Researcher: The target is a trimethylguanosine synthase-like protein from Aphidinae, possibly a single domain of it: MCKRVIAIDIDPEKIKLARHNAKICGVEDKIQFMVGDFFSIYRTIKADVLFMSPPWGGPGYAVNKIYSLKSMCESHFGGGFDIFKLAKTVAPNIAFHIPKNTDISECLRLAQDFGKVEIQQNIINGKLNSITAFYGNFNWSN

The starting minibinder is: MSAFLAALAGKTVTPQRYEVDVEAYRRWAERRGLPEDESFTADDLDELAGDPGLTPLPTIEARFPQ

Predicted complex (target, then binder):
Amino acid sequence: MCKRVIAIDIDPEKIKLARHNAKICGVEDKIQFMVGDFFSIYRTIKADVLFMSPPWGGPGYAVNKIYSLKSMCESHFGGGFDIFKLAKTVAPNIAFHIPKNTDISECLRLAQDFGKVEIQQNIINGKLNSITAFYGNFNWSN
Amino acid sequence: MSAFLAALAGKTVTPQRYEVDVEAYRRWAERRGLPEDESFTADDLDELAGDPGLTPLPTIEARFPQ
């Protein structure tokens, strides 16, 4: 009936912003916000939906034409592929907030167990700012 | 959930969404002689969705909750 939604980020300022935006949208009380290192806590959490925005890398993430998920977390731990593998142990529905120039063929590679991926373009002031990849079943209509 | 996703994307967001089916993409790439790991980005999605020879899934319209 009620879905448990967890949003996690290591940067407390990003969590403050996400909580503020959730309050404006009227959904703050439906989300558990966590500041922490996902690799340190993933064994202790379970959710119906996990929203995460792992570190994209240093200031140079936008230098290349195409961003690889392997660069995520400074290429440690297999990058975004290993993060996603662990995310699947936490929730069946995953929202992965990633750079606008991410190689979508890699997003499709992550989707093999799901069969599909939804790609949301996050456009701010007429410019593509980032994307969110959704895996699993997200109800987009009431 | 749609309001939740908009909230997490930051300030003002105009979400536009594409559903990409793994097998449909694989068949599309094969028909065009492209490798299945051919790189593309979100900027390419509008063009791919409009290609008459391509069968990606349609854009899903979102309704934000009250």

Modeller: All structures and binding outcomes discussed here are computed rather than measured.

Researcher: What does Val13→Leu + Tyr18→Ser + Val20→Tyr do in the binder's first strand?

Modeller: The starting design has no reliable placement on the target, so its contacts are unknown. Predicted affinity decreases. The mutant cannot be placed either, leaving the loss unexplained.

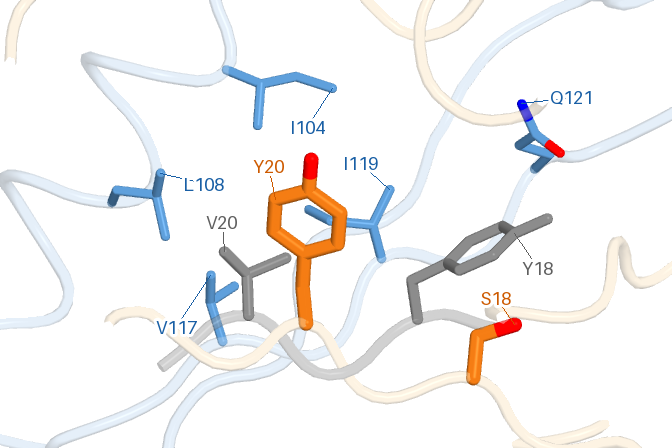
Binder Val20→Tyr and Tyr18→Ser near target Leu108, Val117 and Ile119, with old side chains gray, new ones orange and target residues blue. Only one of the repeated predictions is pictured each time, with dashes for its possible hydrogen bonds; some don't hold up in repeat predictions, and the text doesn't count them.

Researcher: And Gln16→Glu + Val20→Gly + Phe64→Tyr, in the first and third strands?

Modeller: The predicted effect is negative, again without a trustworthy structure to interpret. The starting sequence remains the working design.

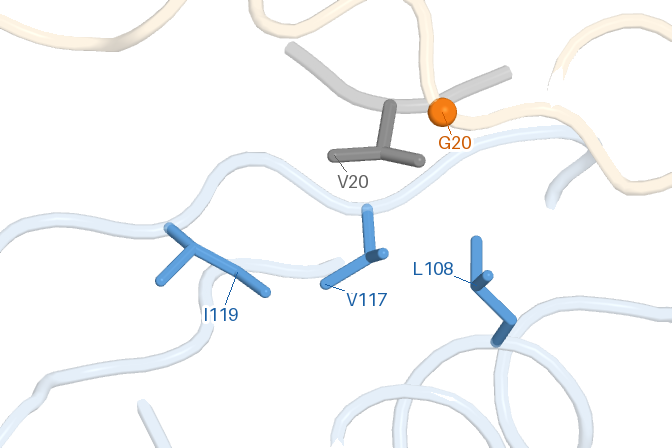
Binder Val20→Gly with target Leu108, Val117 and Ile119.

Researcher: What about Arg63→Tyr, in the third strand?

Modeller: Arg63 has no known partners. Predicted affinity is about the same and the placement stays uncertain, so the replacement is dropped.

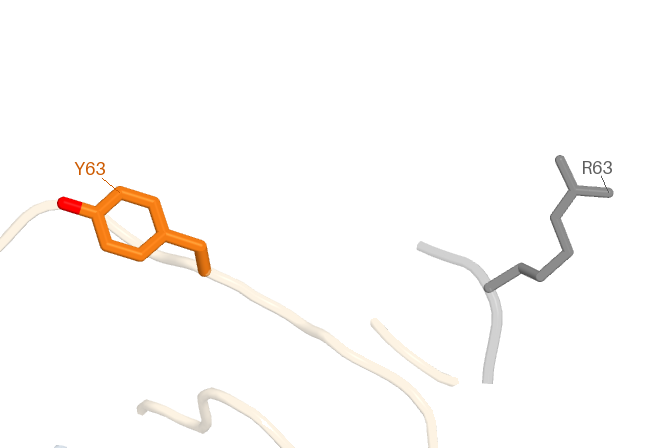
Binder Arg63→Tyr, with the old binder overlaid on the new pose and no target residue nearby.

Researcher: What does Gln16→Lys do in the first strand?

Modeller: Gln16's contacts are likewise unknown. The replacement is predicted to boost binding and enters the working design. A credible complex appears, with Lys16 forming a backbone-to-backbone hydrogen bond to target Gln121 and resting against it and Ile123. Lysine's long carbon chain may support this strand pairing.

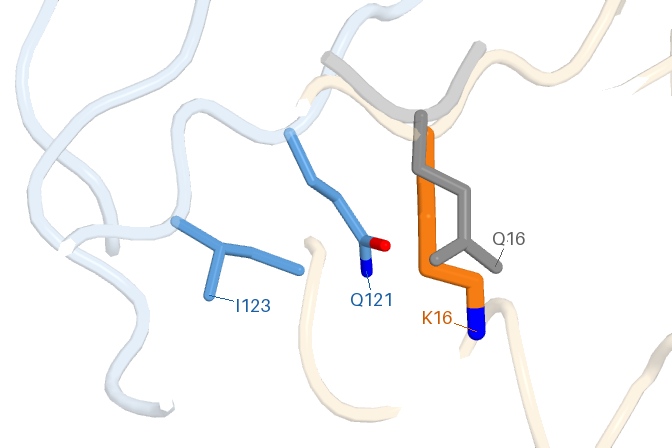
Binder Gln16→Lys with target Gln121 and Ile123.

Researcher: How does Val20→Tyr + Asp37→Leu + Phe40→Trp fare?

Modeller: Val20 touches target Leu108 and pairs with the backbone of Val117. In a binder loop, Asp37 makes a backbone hydrogen bond with target Ser105, while Phe40 pairs with target Ile104 and covers it and Leu108. The predicted loss is large, and the binder's position becomes uncertain. Bigger rings may crowd this hydrophobic patch, though no replacement can be singled out.

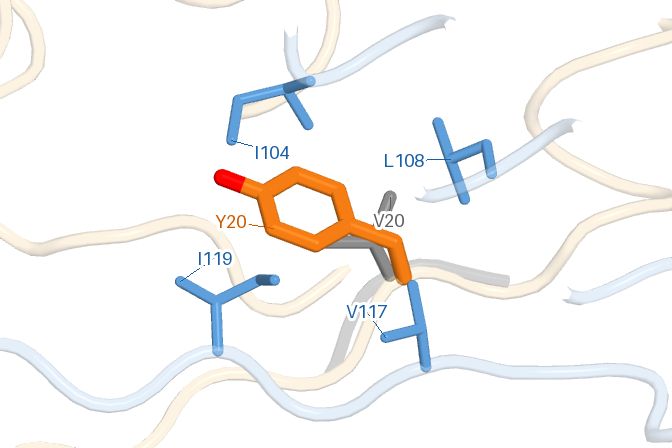
Binder Val20→Tyr with target Ile104, Leu108, Val117 and Ile119.

Researcher: And Phe4→Leu, in the binder's N-terminal loop?

Modeller: Phe4 lies against target Ile31. Predicted affinity is essentially unchanged, so Phe4 stays. Leucine reaches target Val27 and Ile31, suggesting that either hydrophobic side chain serves.

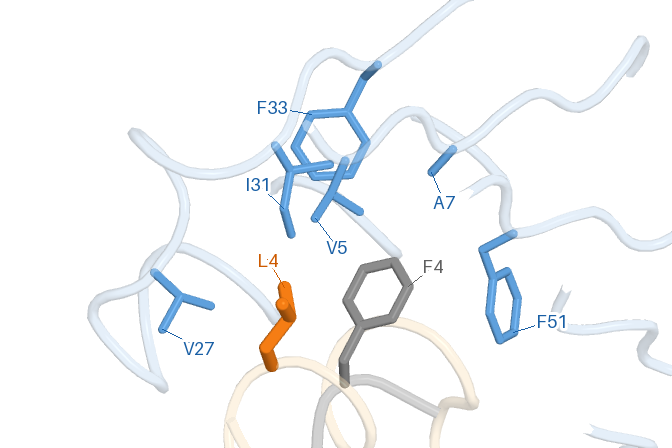
Binder Phe4→Leu with target Val27, Ile31 and their neighbours.

Researcher: What about Ala42→Glu, in the second helix?

Modeller: Ala42's backbone hydrogen-bonds to target Gln121. Predicted affinity decreases sharply, and no dependable complex remains. There is probably too little room here for a larger, charged side chain.

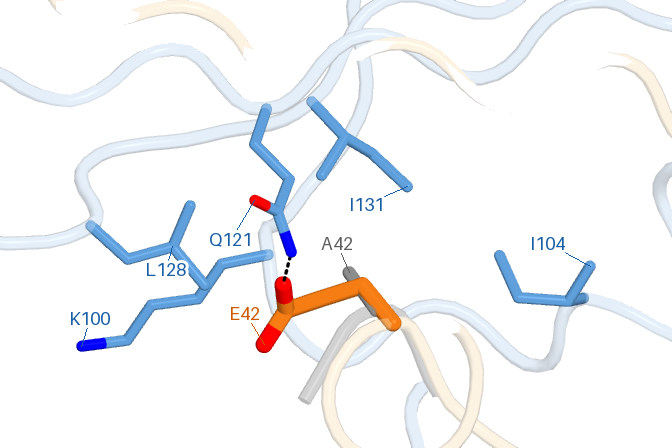
Binder Ala42→Glu with target Lys100, Ile104, Gln121 and Leu128.

Researcher: What comes of Glu19→Arg + Asp43→Ala?

Modeller: Glu19, in the first strand, forms a salt bridge with target Lys116. Asp43, in the second helix, grazes target Leu128. The predicted effect is neutral, and the mutant is set aside. Arg19 still touches Lys116 and Ala43 still grazes Leu128, so the salt bridge seems dispensable.

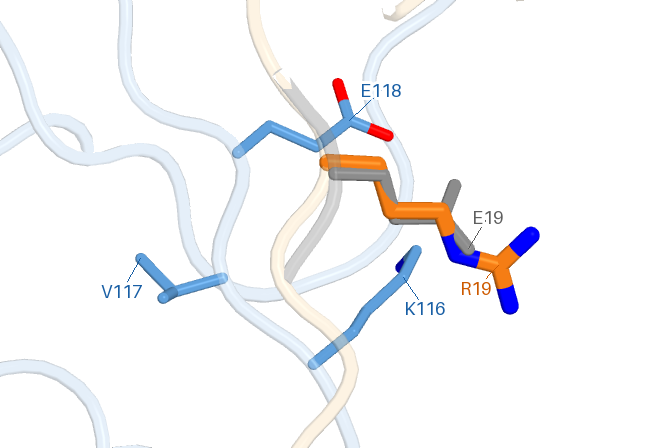
Binder Glu19→Arg with target Lys116, Val117 and Glu118.

Researcher: And Asp21→Ile, further along the first strand?

Modeller: Asp21 only brushes target Gly115 and Lys116. The replacement is predicted to diminish binding, and the placement becomes unreliable. Such light contacts explain little, though a negative charge near Lys116 may help.

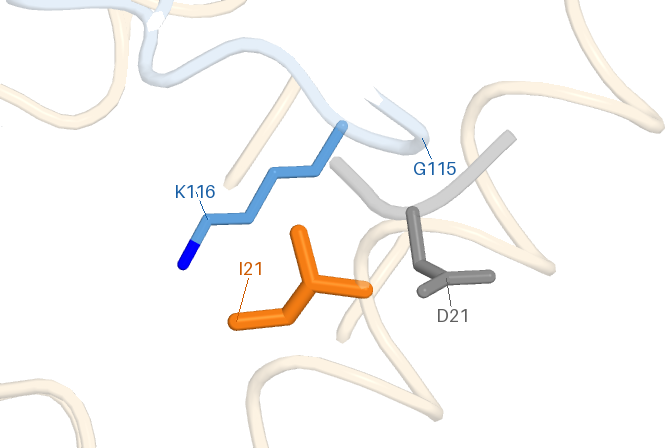
Binder Asp21→Ile, overlaid on the earlier pose, with target Gly115 and Lys116.

Researcher: How about Glu19→Arg + Val20→Ile + Tyr25→Phe?

Modeller: Glu19 has its salt bridge to target Lys116, while Val20 and the first helix's Tyr25 meet target Leu108. Predicted affinity is higher, and all three are carried forward. The binder shifts, and Arg19 touches target Lys116 and Glu118. Ile20 and Phe25 stay on Leu108, which their greater hydrophobicity may suit, but the individual contributions cannot be separated.

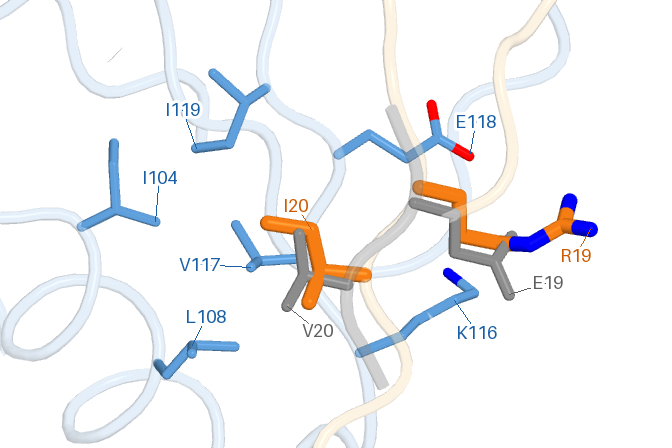
Binder Val20→Ile and Glu19→Arg with target Leu108, Lys116, Val117 and Glu118.

Researcher: What does Pro15→Gln do?

Modeller: Pro15, in the first strand, sits against target Gln120. There is a predicted gain, and Gln15 joins the working design. It touches the same residue, so the benefit may lie in the backbone, since proline fits poorly into a regular strand.

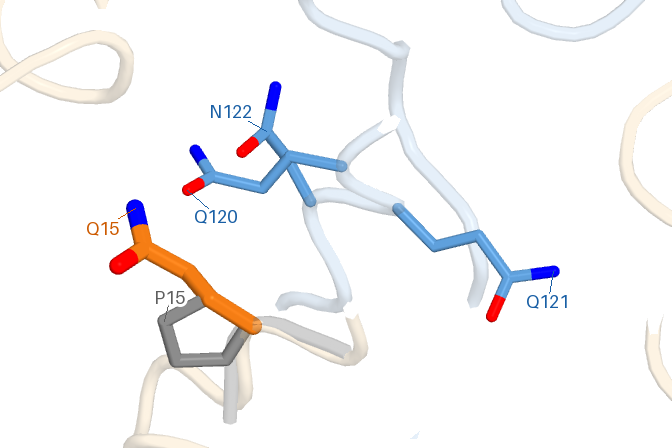
Binder Pro15→Gln with target Gln120, Gln121 and Asn122.

Researcher: And Asp51→Lys?

Modeller: This loop residue has no consistent target contact. Predicted affinity increases, and the replacement is kept. Lys51 has no steady partner either. Elsewhere, binder Val22 trades target Ala111 for Leu108 and binder Leu45 meets target Ile104, while other contacts lapse. None of this clearly explains the gain.

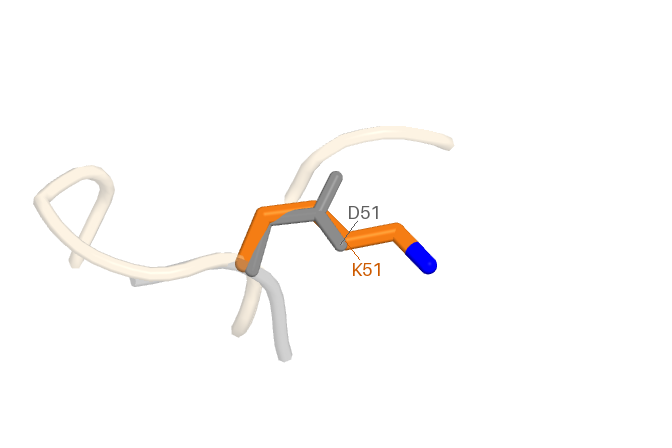
Binder Asp51→Lys, with no target residue close enough to draw.

Researcher: What happens with Lys16→Arg + Leu57→Ile + Phe64→Glu?

Modeller: Lys16 contacts target Gln121 and Ile123, loop residue Leu57 touches target Glu118, and Phe64 covers target Ile24 and Cys25. Predicted affinity is much lower. Arg16 and Ile57 retain those partners, but Glu64 merely skims Ile24, and the binder shifts, losing hydrogen bonds to target Asn125. Putting a charge on a hydrophobic patch is a plausible cause, though it is not tested alone.

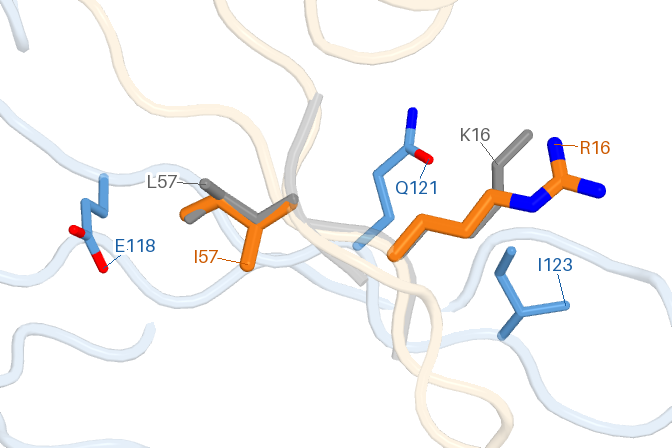
Binder Lys16→Arg and Leu57→Ile with target Glu118, Gln121 and Ile123.

Researcher: And Phe4→Met + Phe25→Leu + Pro65→Leu?

Modeller: Phe4 now has no stable partner, Phe25 rests on target Leu108, and Pro65, in the C-terminal loop, grazes target Ile24. The combination is predicted to diminish binding. Met4 reaches target Leu17 and His20, but Leu25 hardly meets Leu108 and Leu65 has no lasting contact. Thinner coverage of Leu108 may contribute.

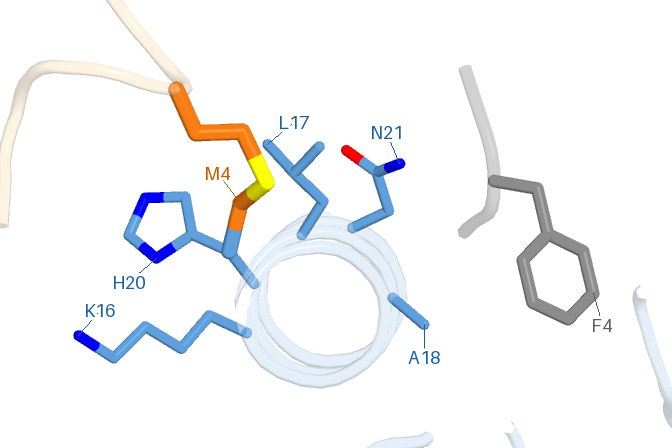
Binder Phe4→Met near target Leu17 and His20, with the old binder overlaid on the new pose.

Researcher: What about Val22→Tyr, in the first helix?

Modeller: Val22 touches target Leu108, Gly115 and Lys116, and pairs with Gly115's backbone. Predicted affinity holds about level, so valine stays. Tyrosine preserves the backbone bond and reaches target Gln112, but binder Phe40 leaves Leu108, so the changes may cancel.

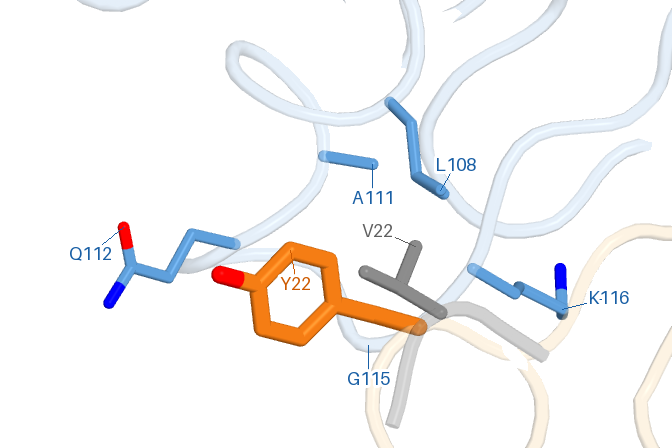
Binder Val22→Tyr with target Leu108, Gln112 and Gly115.

Researcher: How does Ile20→Lys fare?

Modeller: Ile20 lies against target Leu108 and pairs with Val117's backbone. The predicted effect is strongly negative, with no credible placement left. Lysine probably buries a charge among hydrophobic side chains.

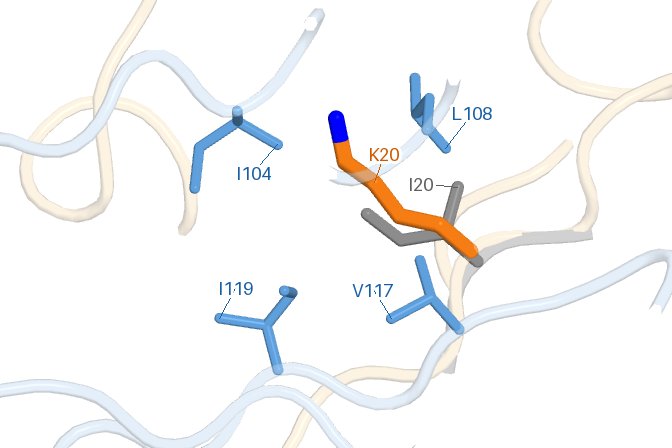
Binder Ile20→Lys with target Ile104, Leu108, Val117 and Ile119.

Researcher: And Phe4→Leu + Leu5→Phe?

Modeller: Neither loop residue touches the target consistently. Predicted affinity increases, and both replacements are kept. Leu4's backbone hydrogen-bonds to target Asn21, and Phe5 settles against target Lys14, Ala18, Met52 and Ser53. The ring may anchor the loop. Phe4→Leu alone is neutral in an earlier background, but that does not exclude a contribution here.

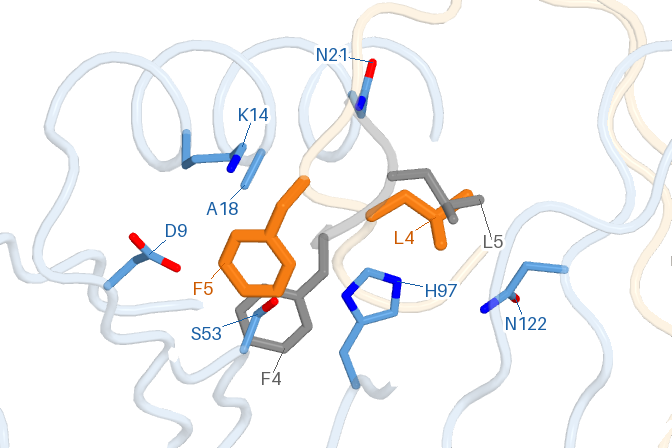
Binder Leu5→Phe and Phe4→Leu near target Lys14, Ala18, Asn21 and Ser53, with the old binder overlaid on the new pose.

Researcher: Which design comes out best overall?

Modeller: The one carrying Phe4→Leu + Leu5→Phe + Pro15→Gln + Gln16→Lys + Glu19→Arg + Val20→Ile + Tyr25→Phe + Asp51→Lys. Its interface is confidently modelled, and its predicted affinity is far higher than at the start. Its sequence is: MSALFAALAGKTVTQKRYRIDVEAFRRWAERRGLPEDESFTADDLDELAGKPGLTPLPTIEARFPQ

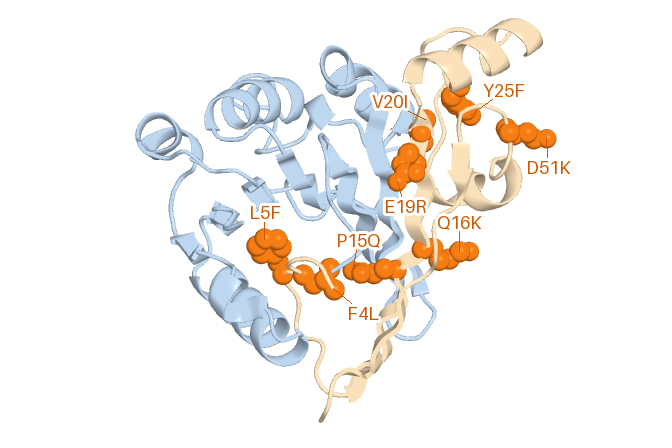
The final complex, with the target pale blue, the binder pale orange and side chains that differ from the start as orange spheres.

Researcher: What does this target want from a binder?

Modeller: The predictions favor backbone pairing along target Gly115 to Asn125, through the binder's even-numbered residues from 12 to 22. In that stretch they prefer glutamine to proline at 15, lysine at 16 and aspartate at 21, and accept arginine at 19, which ends up in a salt bridge with target Glu118.

They also favor hydrophobic cover for target Ile104 and Leu108, supplied by a branched aliphatic residue at binder position 20, phenylalanines at 25 and 40, and Val22 and Leu45. Aromatic rings at binder positions 5 and 64 appear to suit the target's helical surface from Lys14 to Cys25, while position 42 seems to need a small residue.

The clearest things to avoid are lysine at 20 and glutamate at 42. Tyrosine or glycine at 20, leucine at 25, tryptophan at 40 and glutamate at 64 also accompany predicted losses, though each is tried only alongside other replacements.